The surface this antibody Fv covered on its target, a bacterial DUF503 domain-containing protein, took in two loops, the start of a helix and several strands, mixing charged side chains with aromatic and aliphatic ones. Every structure and binding outcome here was computed, and none was measured.

Target: MIIGLLTLDIFIPEAGSLKSKRFVIRSLKDRLAKFNVSVAEDANNLWQRTTISIVCVTNDTSHLYSTFEKIKNLVLSEASIEVLKMDIELL

Starting design: VH: EVQLVESGAEVVKPGASVKMSCKASGYTFTDYAMHWIKQTPGQGLEWIGAIDPDLGTTSYTQKFKVKATLTSDKSSSTAYMQLSSLTSEDSAVYFCARDDSGTGGGMGYWGQGTSVTVSS VL: DIVMTQSPASLTVSLGQRATISCRASKSLGGYKRIFVHWYQQRPGQPPKLLIYLVSKLASGVPARFNGSGSGTDFTLNIHPVEEEDAATYYCQHSGVYSFTFGSGTKLEIK

Co-folded model of the target and the binder:
Amino acid sequence: MIIGLLTLDIFIPEAGSLKSKRFVIRSLKDRLAKFNVSVAEDANNLWQRTTISIVCVTNDTSHLYSTFEKIKNLVLSEASIEVLKMDIELL
Amino acid sequence: EVQLVESGAEVVKPGASVKMSCKASGYTFTDYAMHWIKQTPGQGLEWIGAIDPDLGTTSYTQKFKVKATLTSDKSSSTAYMQLSSLTSEDSAVYFCARDDSGTGGGMGYWGQGTSVTVSS
Amino acid sequence: DIVMTQSPASLTVSLGQRATISCRASKSLGGYKRIFVHWYQQRPGQPPKLLIYLVSKLASGVPARFNGSGSGTDFTLNIHPVEEEDAATYYCQHSGVYSFTFGSGTKLEIK
């Protein structure tokens, strides 16, 4: 049993309002939910930053890293999001 | 023109509560968080917390989590801060401020400050 | 929380010279792409005014004689050439995910 944690710190500089920021984050979370992972926003944030935690549980190490690599590529391709930091941790 | 106009100076007794206001104009009130900052000569500037005026959700520095209560009224475009159980340490100038888009928490708009004096 | 240690507490500079104000973070603020450190000017009897955001970007209407720089733990505000209207107190500030913290301030006087 392998547990991986991917932590993303993100900045949404072009969100013109709190509502726009929430929409961008919600859309991202919905797209991430299509992977076999659990996704949580770490805190209620009131400005252009947030932290997202992504957990994958599997018996297959190669599946874990493949899944996280696909997620990293999806997030990095998103034009409205600037990724400040990505961390992967095996738990 | 973005403007933040705060309520007037308060002189209050220890143990009482005070509620101050910050009226916003020149932008859509619910689009941006409203921040509150305490200024004293000995401690400089301290961030108290912020409110999302659309959802009413709040965030506070731990020091102020019990002391301060942030609220807002969408219909009047006004943010409020209530300070409870006042002591002499609460005597300060209190600012409301709004962050600018694209700055990641840089506060480009400030009220003029509300002076609170706690005297026995 | 990130503690911002500001120095000096006060500074006297001749008109037309350079003022240098330092701010040190209690932990490295090296993020992937952005550092959320800002600078404010506060004249007596006025609210703070945003000068510099994201380490080095000038806020709207701020003259180019203000310059911000830094990385890691060490951040600097430079004013050159210093003018009479620059007499004020200057604060650095870090924007965290959950909270904001300010430096203790630097009072700039012009002689």

Residues are numbered sequentially along each chain, not by an antibody scheme. H: and L: mark the binder's heavy and light chains, and unprefixed residues are the target's.

At the outset, the heavy chain covered Ala15 to Leu18, Arg22, Leu46 and Gln48. The light chain lay against Phe11, Glu82 to Lys85 and parts of the stretch from Asp42 to Arg49. Each step applied swaps to the working design, the best so far.

Step 1 swapped H:aspartate 54 to glutamate, H:aspartate 99 to glutamate, L:valine 97 to proline and L:tyrosine 98 to threonine. H:Asp54 had formed a salt bridge with Arg22 and L:Tyr98 a hydrogen bond with Asp42, while the other two only grazed the target. Carrying these swaps, the modelled complex appeared about as stable as the working design, which was retained. Both bonds disappeared, but H:Glu99 hydrogen-bonded to Gln48 and L:Pro97 rested on Arg49, so gains may have offset losses.

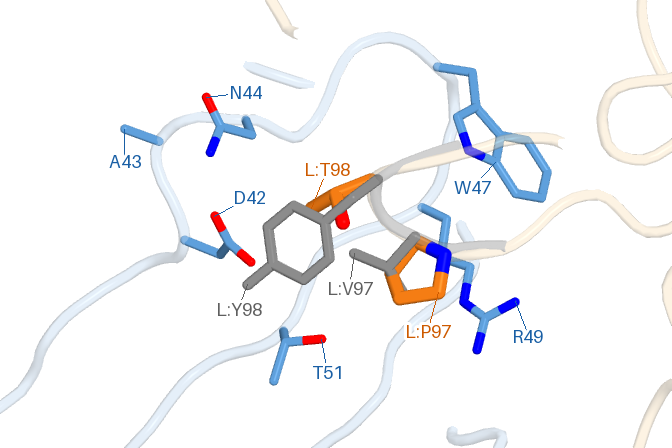
L:valine 97 to proline and L:tyrosine 98 to threonine near Asp42, Asn44 and Arg49, with old side chains gray, new ones orange and target residues blue. Here and below, any dashes link polar atoms that lie close in one sampled model; only those that persist from model to model count as bonds in the text.

Step 2 swapped H:tyrosine 32 to histidine, H:leucine 55 to glutamate and H:glycine 104 to phenylalanine. H:Tyr32 had hydrogen-bonded to the Gly16 backbone, H:Leu55 had leaned on Arg22, and the H:Gly104 backbone had bonded to Gln48. Against the working design, the variant lost on predicted affinity and was dropped. H:Glu55 paired with Arg22, but the Gly16 bond went. H:Phe104 pressed on Leu46 and Arg49 while L:Ser95 lost its Arg49 bond, suggesting that the ring crowded its neighbours.

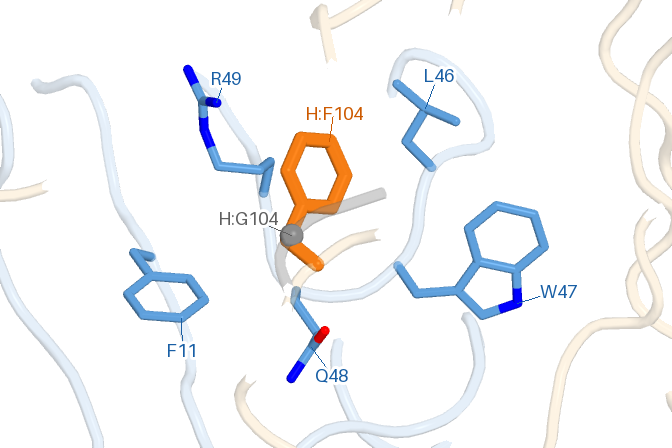
H:glycine 104 to phenylalanine beside Leu46, Gln48 and Arg49.

Step 3 combined H:tyrosine 32 to histidine, again at the Gly16 contact, with L:glycine 31 to glutamate, where the glycine had skimmed Leu84. The prediction: a better binder, which became the working design. H:His32 made only faint contact, whereas L:Glu31 formed a salt bridge with Lys85. That charge pair was the likelier source of the gain, although neither swap was tested alone.

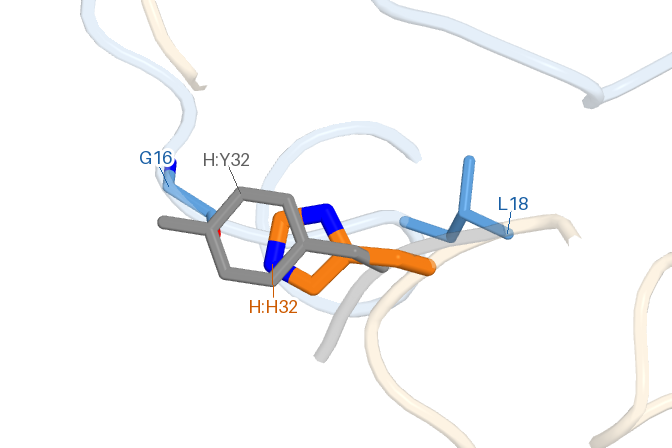
H:tyrosine 32 to histidine near Gly16 and Leu18.

Step 4 swapped H:aspartate 31 to isoleucine, H:alanine 33 to tryptophan and L:valine 97 to glutamate. H:Asp31 had touched Ser17 and bonded backbone to backbone with Leu18, H:Ala33 had touched Leu46, and L:Val97 had touched Arg49. In silico, affinity declined steeply, and the variant was discarded. H:Ile31 preserved the old contacts and H:Trp33 reached Leu18, Leu46 and Trp47, but L:Glu97 made no salt bridge and nearby backbone bonds rearranged. The tryptophan may have been too bulky, though the contacts did not settle this.

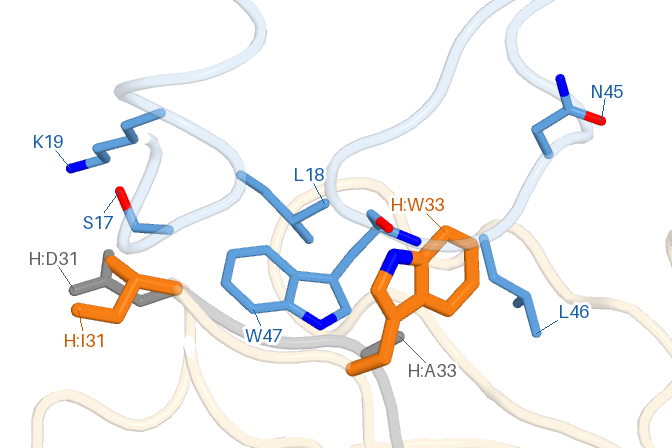
H:aspartate 31 to isoleucine and H:alanine 33 to tryptophan near Ser17, Leu18, Leu46 and Trp47.

Step 5 swapped H:threonine 30 to glycine, H:leucine 55 to tyrosine and H:aspartate 99 to asparagine. H:Thr30 had no lasting contact, H:Leu55 lay on Arg22, and H:Asp99 brushed Gln48. With these swaps, the complex was expected to be about as stable as before, so the working design stood. H:Tyr55 took over the Arg22 packing and the other two stayed marginal, which probably explains the tie.

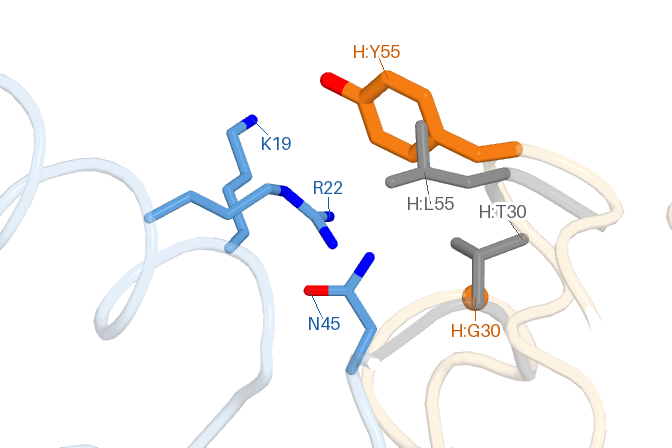
H:leucine 55 to tyrosine and H:threonine 30 to glycine, shown with Lys19, Arg22 and Asn45.

Step 6 swapped H:isoleucine 51 to leucine, H:aspartate 99 to arginine and L:phenylalanine 36 to tyrosine. The first two had grazed Leu46 and Gln48 respectively, while L:Phe36 sat among Phe11, Trp47, Arg49 and Leu84. The modelled complex appeared far less stable than the working design and was set aside. The binder docked differently, with H:Arg99 bonding to the Pro13 and Ala15 backbones and L:Tyr36 to Glu82. Either the long cation or a hydroxyl in a largely nonpolar patch could have upset the original fit.

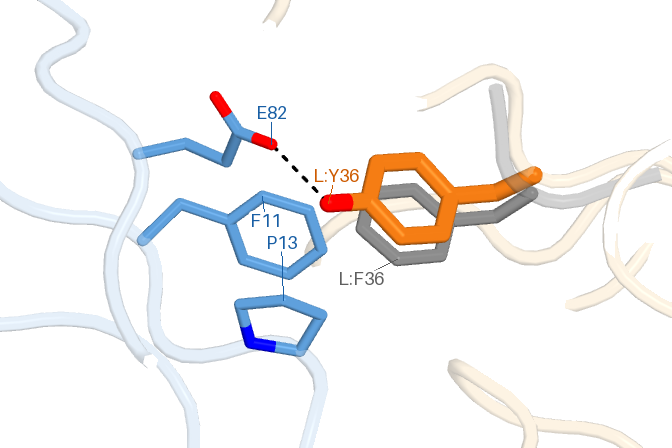
L:phenylalanine 36 to tyrosine near Phe11, Pro13 and Glu82, with the old binder laid onto the new pose.

Step 7 swapped H:threonine 30 to glycine, H:aspartate 54 to asparagine, H:threonine 57 to leucine and L:phenylalanine 36 to isoleucine. The threonines had contributed little contact, H:Asp54 had paired with Arg22, and L:Phe36 had occupied the patch by Phe11. This variant lost heavily on predicted affinity and was dropped. No reliable binding arrangement emerged. Since step 1 had tolerated losing that salt bridge, removing the aromatic ring was a plausible cause.

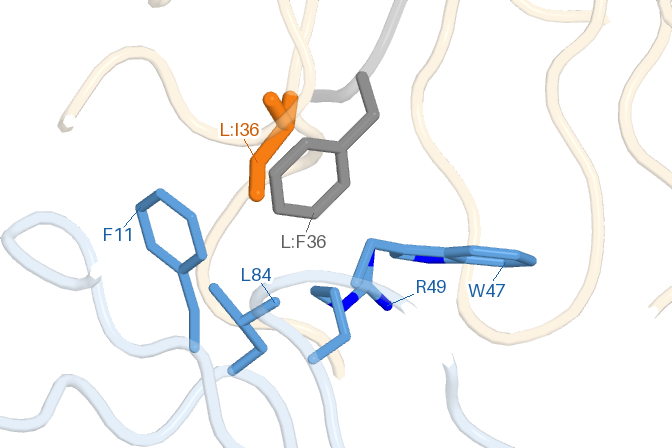
L:phenylalanine 36 to isoleucine among Phe11, Trp47, Arg49 and Leu84.

Step 8 swapped H:glycine 102 to aspartate, H:threonine 103 to glycine, L:phenylalanine 36 to tryptophan and L:glycine 96 to isoleucine. The glycine backbones had bonded to Gln48 and Trp47 respectively, H:Thr103 had skimmed Gln48, and L:Phe36 had filled its usual patch. The computed result: a much worse binder, not kept. Again the model could not place the antibody with confidence. Extra bulk at L:36 and L:96 might have obstructed the fit, but no swap could be singled out.

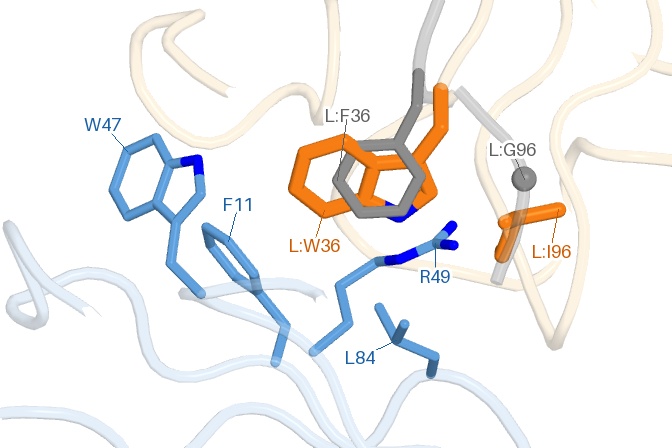
L:phenylalanine 36 to tryptophan and L:glycine 96 to isoleucine near Phe11, Trp47, Arg49 and Leu84.

Step 9 swapped H:aspartate 99 to glutamate, H:serine 101 to arginine and H:glycine 102 to aspartate, all in CDR-H3. The first two had only brushed the target, and the glycine backbone had bonded to Gln48. In silico, affinity improved, and this became the working design. H:Glu99 hydrogen-bonded to Trp47, H:Arg101 lay against Trp47 and bonded to the Pro13 and Ala15 backbones, and H:Asp102 added a side-chain bond to Gln48. Arginine suits exposed backbone carbonyls, and the three together probably tied the loop to both target loops.

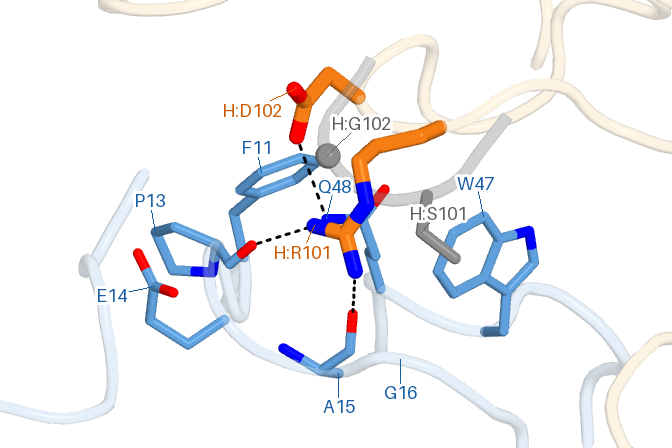
H:serine 101 to arginine and H:glycine 102 to aspartate near Pro13, Ala15, Trp47 and Gln48.

Step 10 swapped L:arginine 34 to aspartate, L:glycine 96 to aspartate and L:valine 97 to isoleucine. L:Arg34 had paired with Glu82 and covered Phe11 and Leu84, while the others lightly touched Arg49 and its surroundings. So altered, the complex was predicted to be far less stable, and the swaps were discarded. L:Asp96 gained a salt bridge with Arg49 and L:Ile97 packed more closely, but L:Asp34 put a negative charge beside Glu82, and H:Arg101 lost its backbone partners. Turning attraction into repulsion likely outweighed the gains.

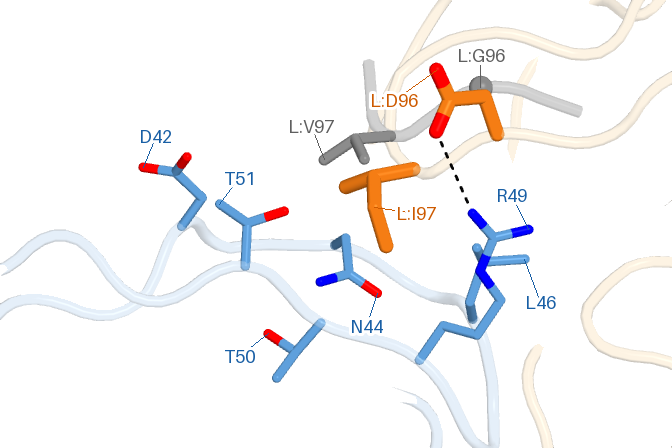
L:valine 97 to isoleucine and L:glycine 96 to aspartate near Asn44, Arg49 and Thr50.

Step 11 swapped H:aspartate 52 to serine, H:glycine 104 to glutamine, L:serine 95 to methionine and L:tyrosine 98 to alanine. H:Asp52 had touched Leu18 and paired with Arg22, the H:Gly104 and L:Ser95 backbones had bonded to Arg49, and L:Tyr98 had bonded to Asp42. The complex appeared far less stable in the prediction, and the working design stayed. With no trustworthy pose to inspect, the lost charge and crowding around Arg49 were only possible explanations.

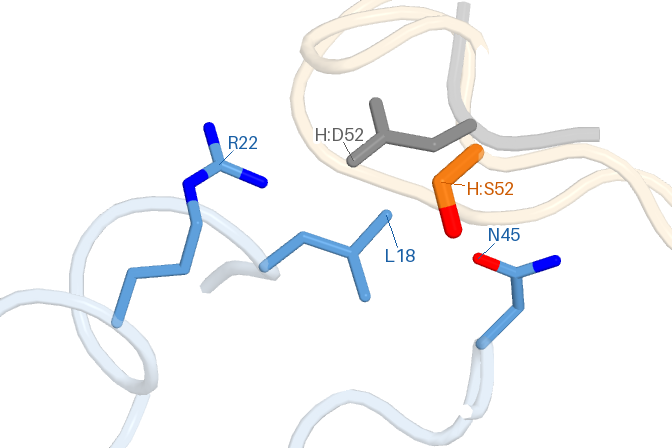
H:aspartate 52 to serine near Leu18, Arg22 and Asn45, with the variant laid onto the earlier design's pose.

Step 12 swapped H:histidine 32 to tyrosine, H:alanine 33 to tyrosine, L:glycine 30 to serine and L:valine 97 to proline. H:His32 had rested on Trp47 and H:Ala33 on Asn45, while the light-chain pair made little or no contact. Against the working design, the variant won on predicted affinity and replaced it. H:Tyr32 regained the Gly16 bond, H:Tyr33 spread across Leu18, Asn45, Leu46 and Trp47, and the light-chain swaps remained peripheral. Tyrosine may have filled this space better than the larger tryptophan of step 4, although the surrounding residues also differed.

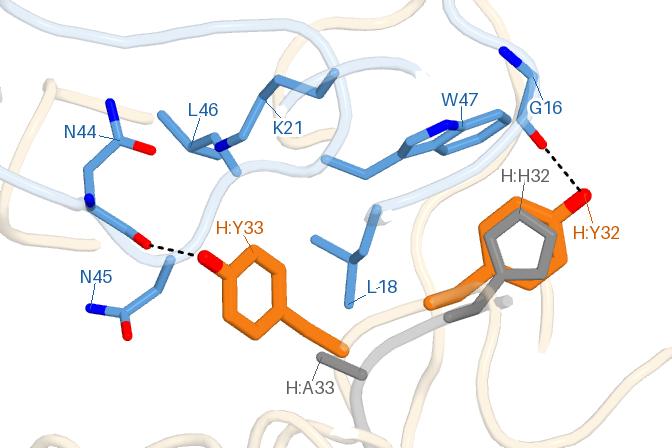
H:alanine 33 to tyrosine and H:histidine 32 to tyrosine near Gly16, Leu18, Asn45, Leu46 and Trp47.

Step 13 swapped H:serine 59 to glycine and L:lysine 33 to serine. H:Ser59 had hydrogen-bonded to Asn45, and L:Lys33 had paired with Glu82 and bonded to the Leu84 backbone. The prediction: a far worse binder, which was dropped. L:Ser33 still hydrogen-bonded to Glu82 and Leu84, though without the charge. H:Gly59 touched nothing, and H:His35 and H:Ala50 also left Asn45, so a loosened hold on that asparagine may have mattered most.

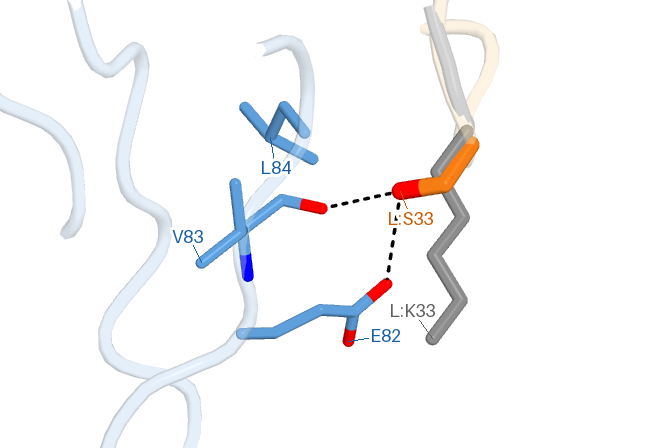
L:lysine 33 to serine beside Glu82, Val83 and Leu84.

Step 14 swapped H:alanine 50 to glutamine, H:aspartate 52 to tryptophan and H:arginine 101 to valine. These had engaged Asn45, Leu18 with Arg22, and the Pro13 and Ala15 backbones, respectively. Computed affinity fell sharply, and the working design was retained. H:Gln50 lost Asn45, H:Trp52 packed on Arg22 without pairing charges, and H:Val101 had no side-chain donor for the backbone. Removing several polar anchors at once probably explained the decline.

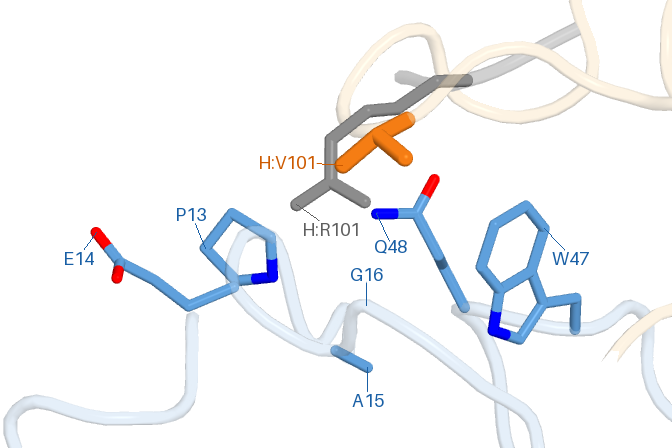
H:arginine 101 to valine near Pro13, Ala15, Trp47 and Gln48.

Step 15 swapped H:leucine 55 to glutamate, H:methionine 107 to phenylalanine and L:tyrosine 98 to serine. H:Leu55 had leaned on Arg22, H:Met107 had no lasting target contact, and L:Tyr98 had bonded to Asp42. Given these swaps, the complex was expected to be more stable, and it became the working design. H:Glu55 added a salt bridge to Arg22, H:Phe107 stayed off the target, and the Asp42 bond and the L:Lys33 salt bridge both lapsed. The new charge pair plausibly helped, though in step 2 it had not been enough alongside different swaps.

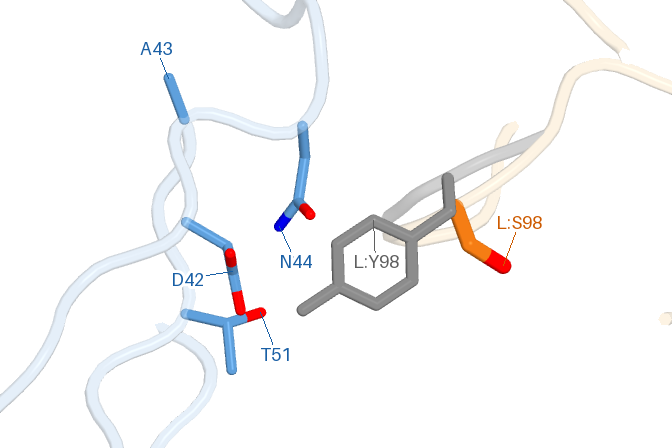
L:tyrosine 98 to serine near Asp42, Ala43 and Asn44.

Step 16 swapped H:aspartate 102 to threonine, H:glycine 105 to serine, L:tyrosine 32 to phenylalanine and L:serine 95 to threonine. H:Asp102 had bonded to Gln48, H:Gly105 had brushed Leu46, L:Tyr32 had bonded to Asp9 while covering Leu84 and Lys85, and L:Ser95 had bonded to Arg49. The modelled complex appeared far less stable and was discarded. H:Thr102 left the target, L:Phe32 lacked the hydroxyl for Asp9, and H:Arg101 and H:Gly104 lost their bonds too. Weakening both CDR-H3 and the light-chain edge was the probable cause.

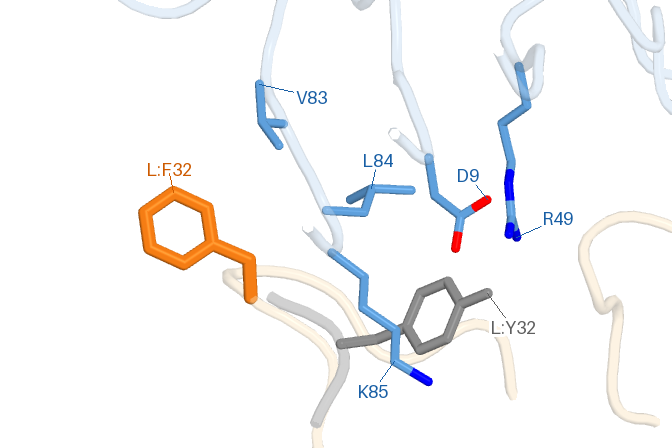
L:tyrosine 32 to phenylalanine near Asp9, Leu84 and Lys85.

The best design was therefore that of step 15, with a confidently modelled interface and a far better predicted standing than the start. It carried H:Tyr33, H:Glu55, H:Glu99, H:Arg101, H:Asp102, H:Phe107, L:Ser30, L:Glu31, L:Pro97 and L:Ser98, with H:Tyr32 restored.

Final design: VH: EVQLVESGAEVVKPGASVKMSCKASGYTFTDYYMHWIKQTPGQGLEWIGAIDPDEGTTSYTQKFKVKATLTSDKSSSTAYMQLSSLTSEDSAVYFCAREDRDTGGGFGYWGQGTSVTVSS VL: DIVMTQSPASLTVSLGQRATISCRASKSLSEYKRIFVHWYQQRPGQPPKLLIYLVSKLASGVPARFNGSGSGTDFTLNIHPVEEEDAATYYCQHSGPSSFTFGSGTKLEIK

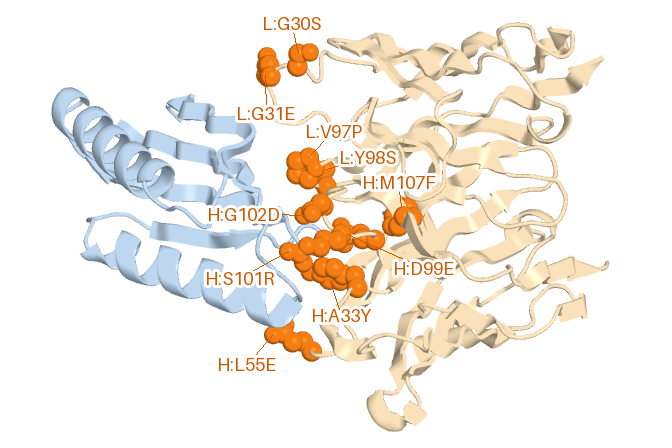
The whole final complex, with the target pale blue, the binder pale orange and side chains that differ from the start as orange spheres.

For this target, the predictions favored matched charges around the interface: acids at H:52, H:54 and H:55 for Arg22, glutamate at L:31 for Lys85, and arginine at L:34 for Glu82. Along the two loops, they favored tyrosines at H:32 and H:33, glutamate at H:99 against Trp47, arginine at H:101 for the Pro13 and Ala15 backbones, aspartate at H:102 for Gln48, and serine at H:59 for Asn45. Over the strands, they favored tyrosine at L:32 and phenylalanine at L:36, while L:98 tolerated smaller side chains.

The predictions argued against an acid facing Glu82, removing the charge at H:52, replacing L:Phe36, and enlarging H:Gly104, L:Ser95 or L:Gly96 near Arg49. Because the swaps always came in groups, each of these preferences remained an inference.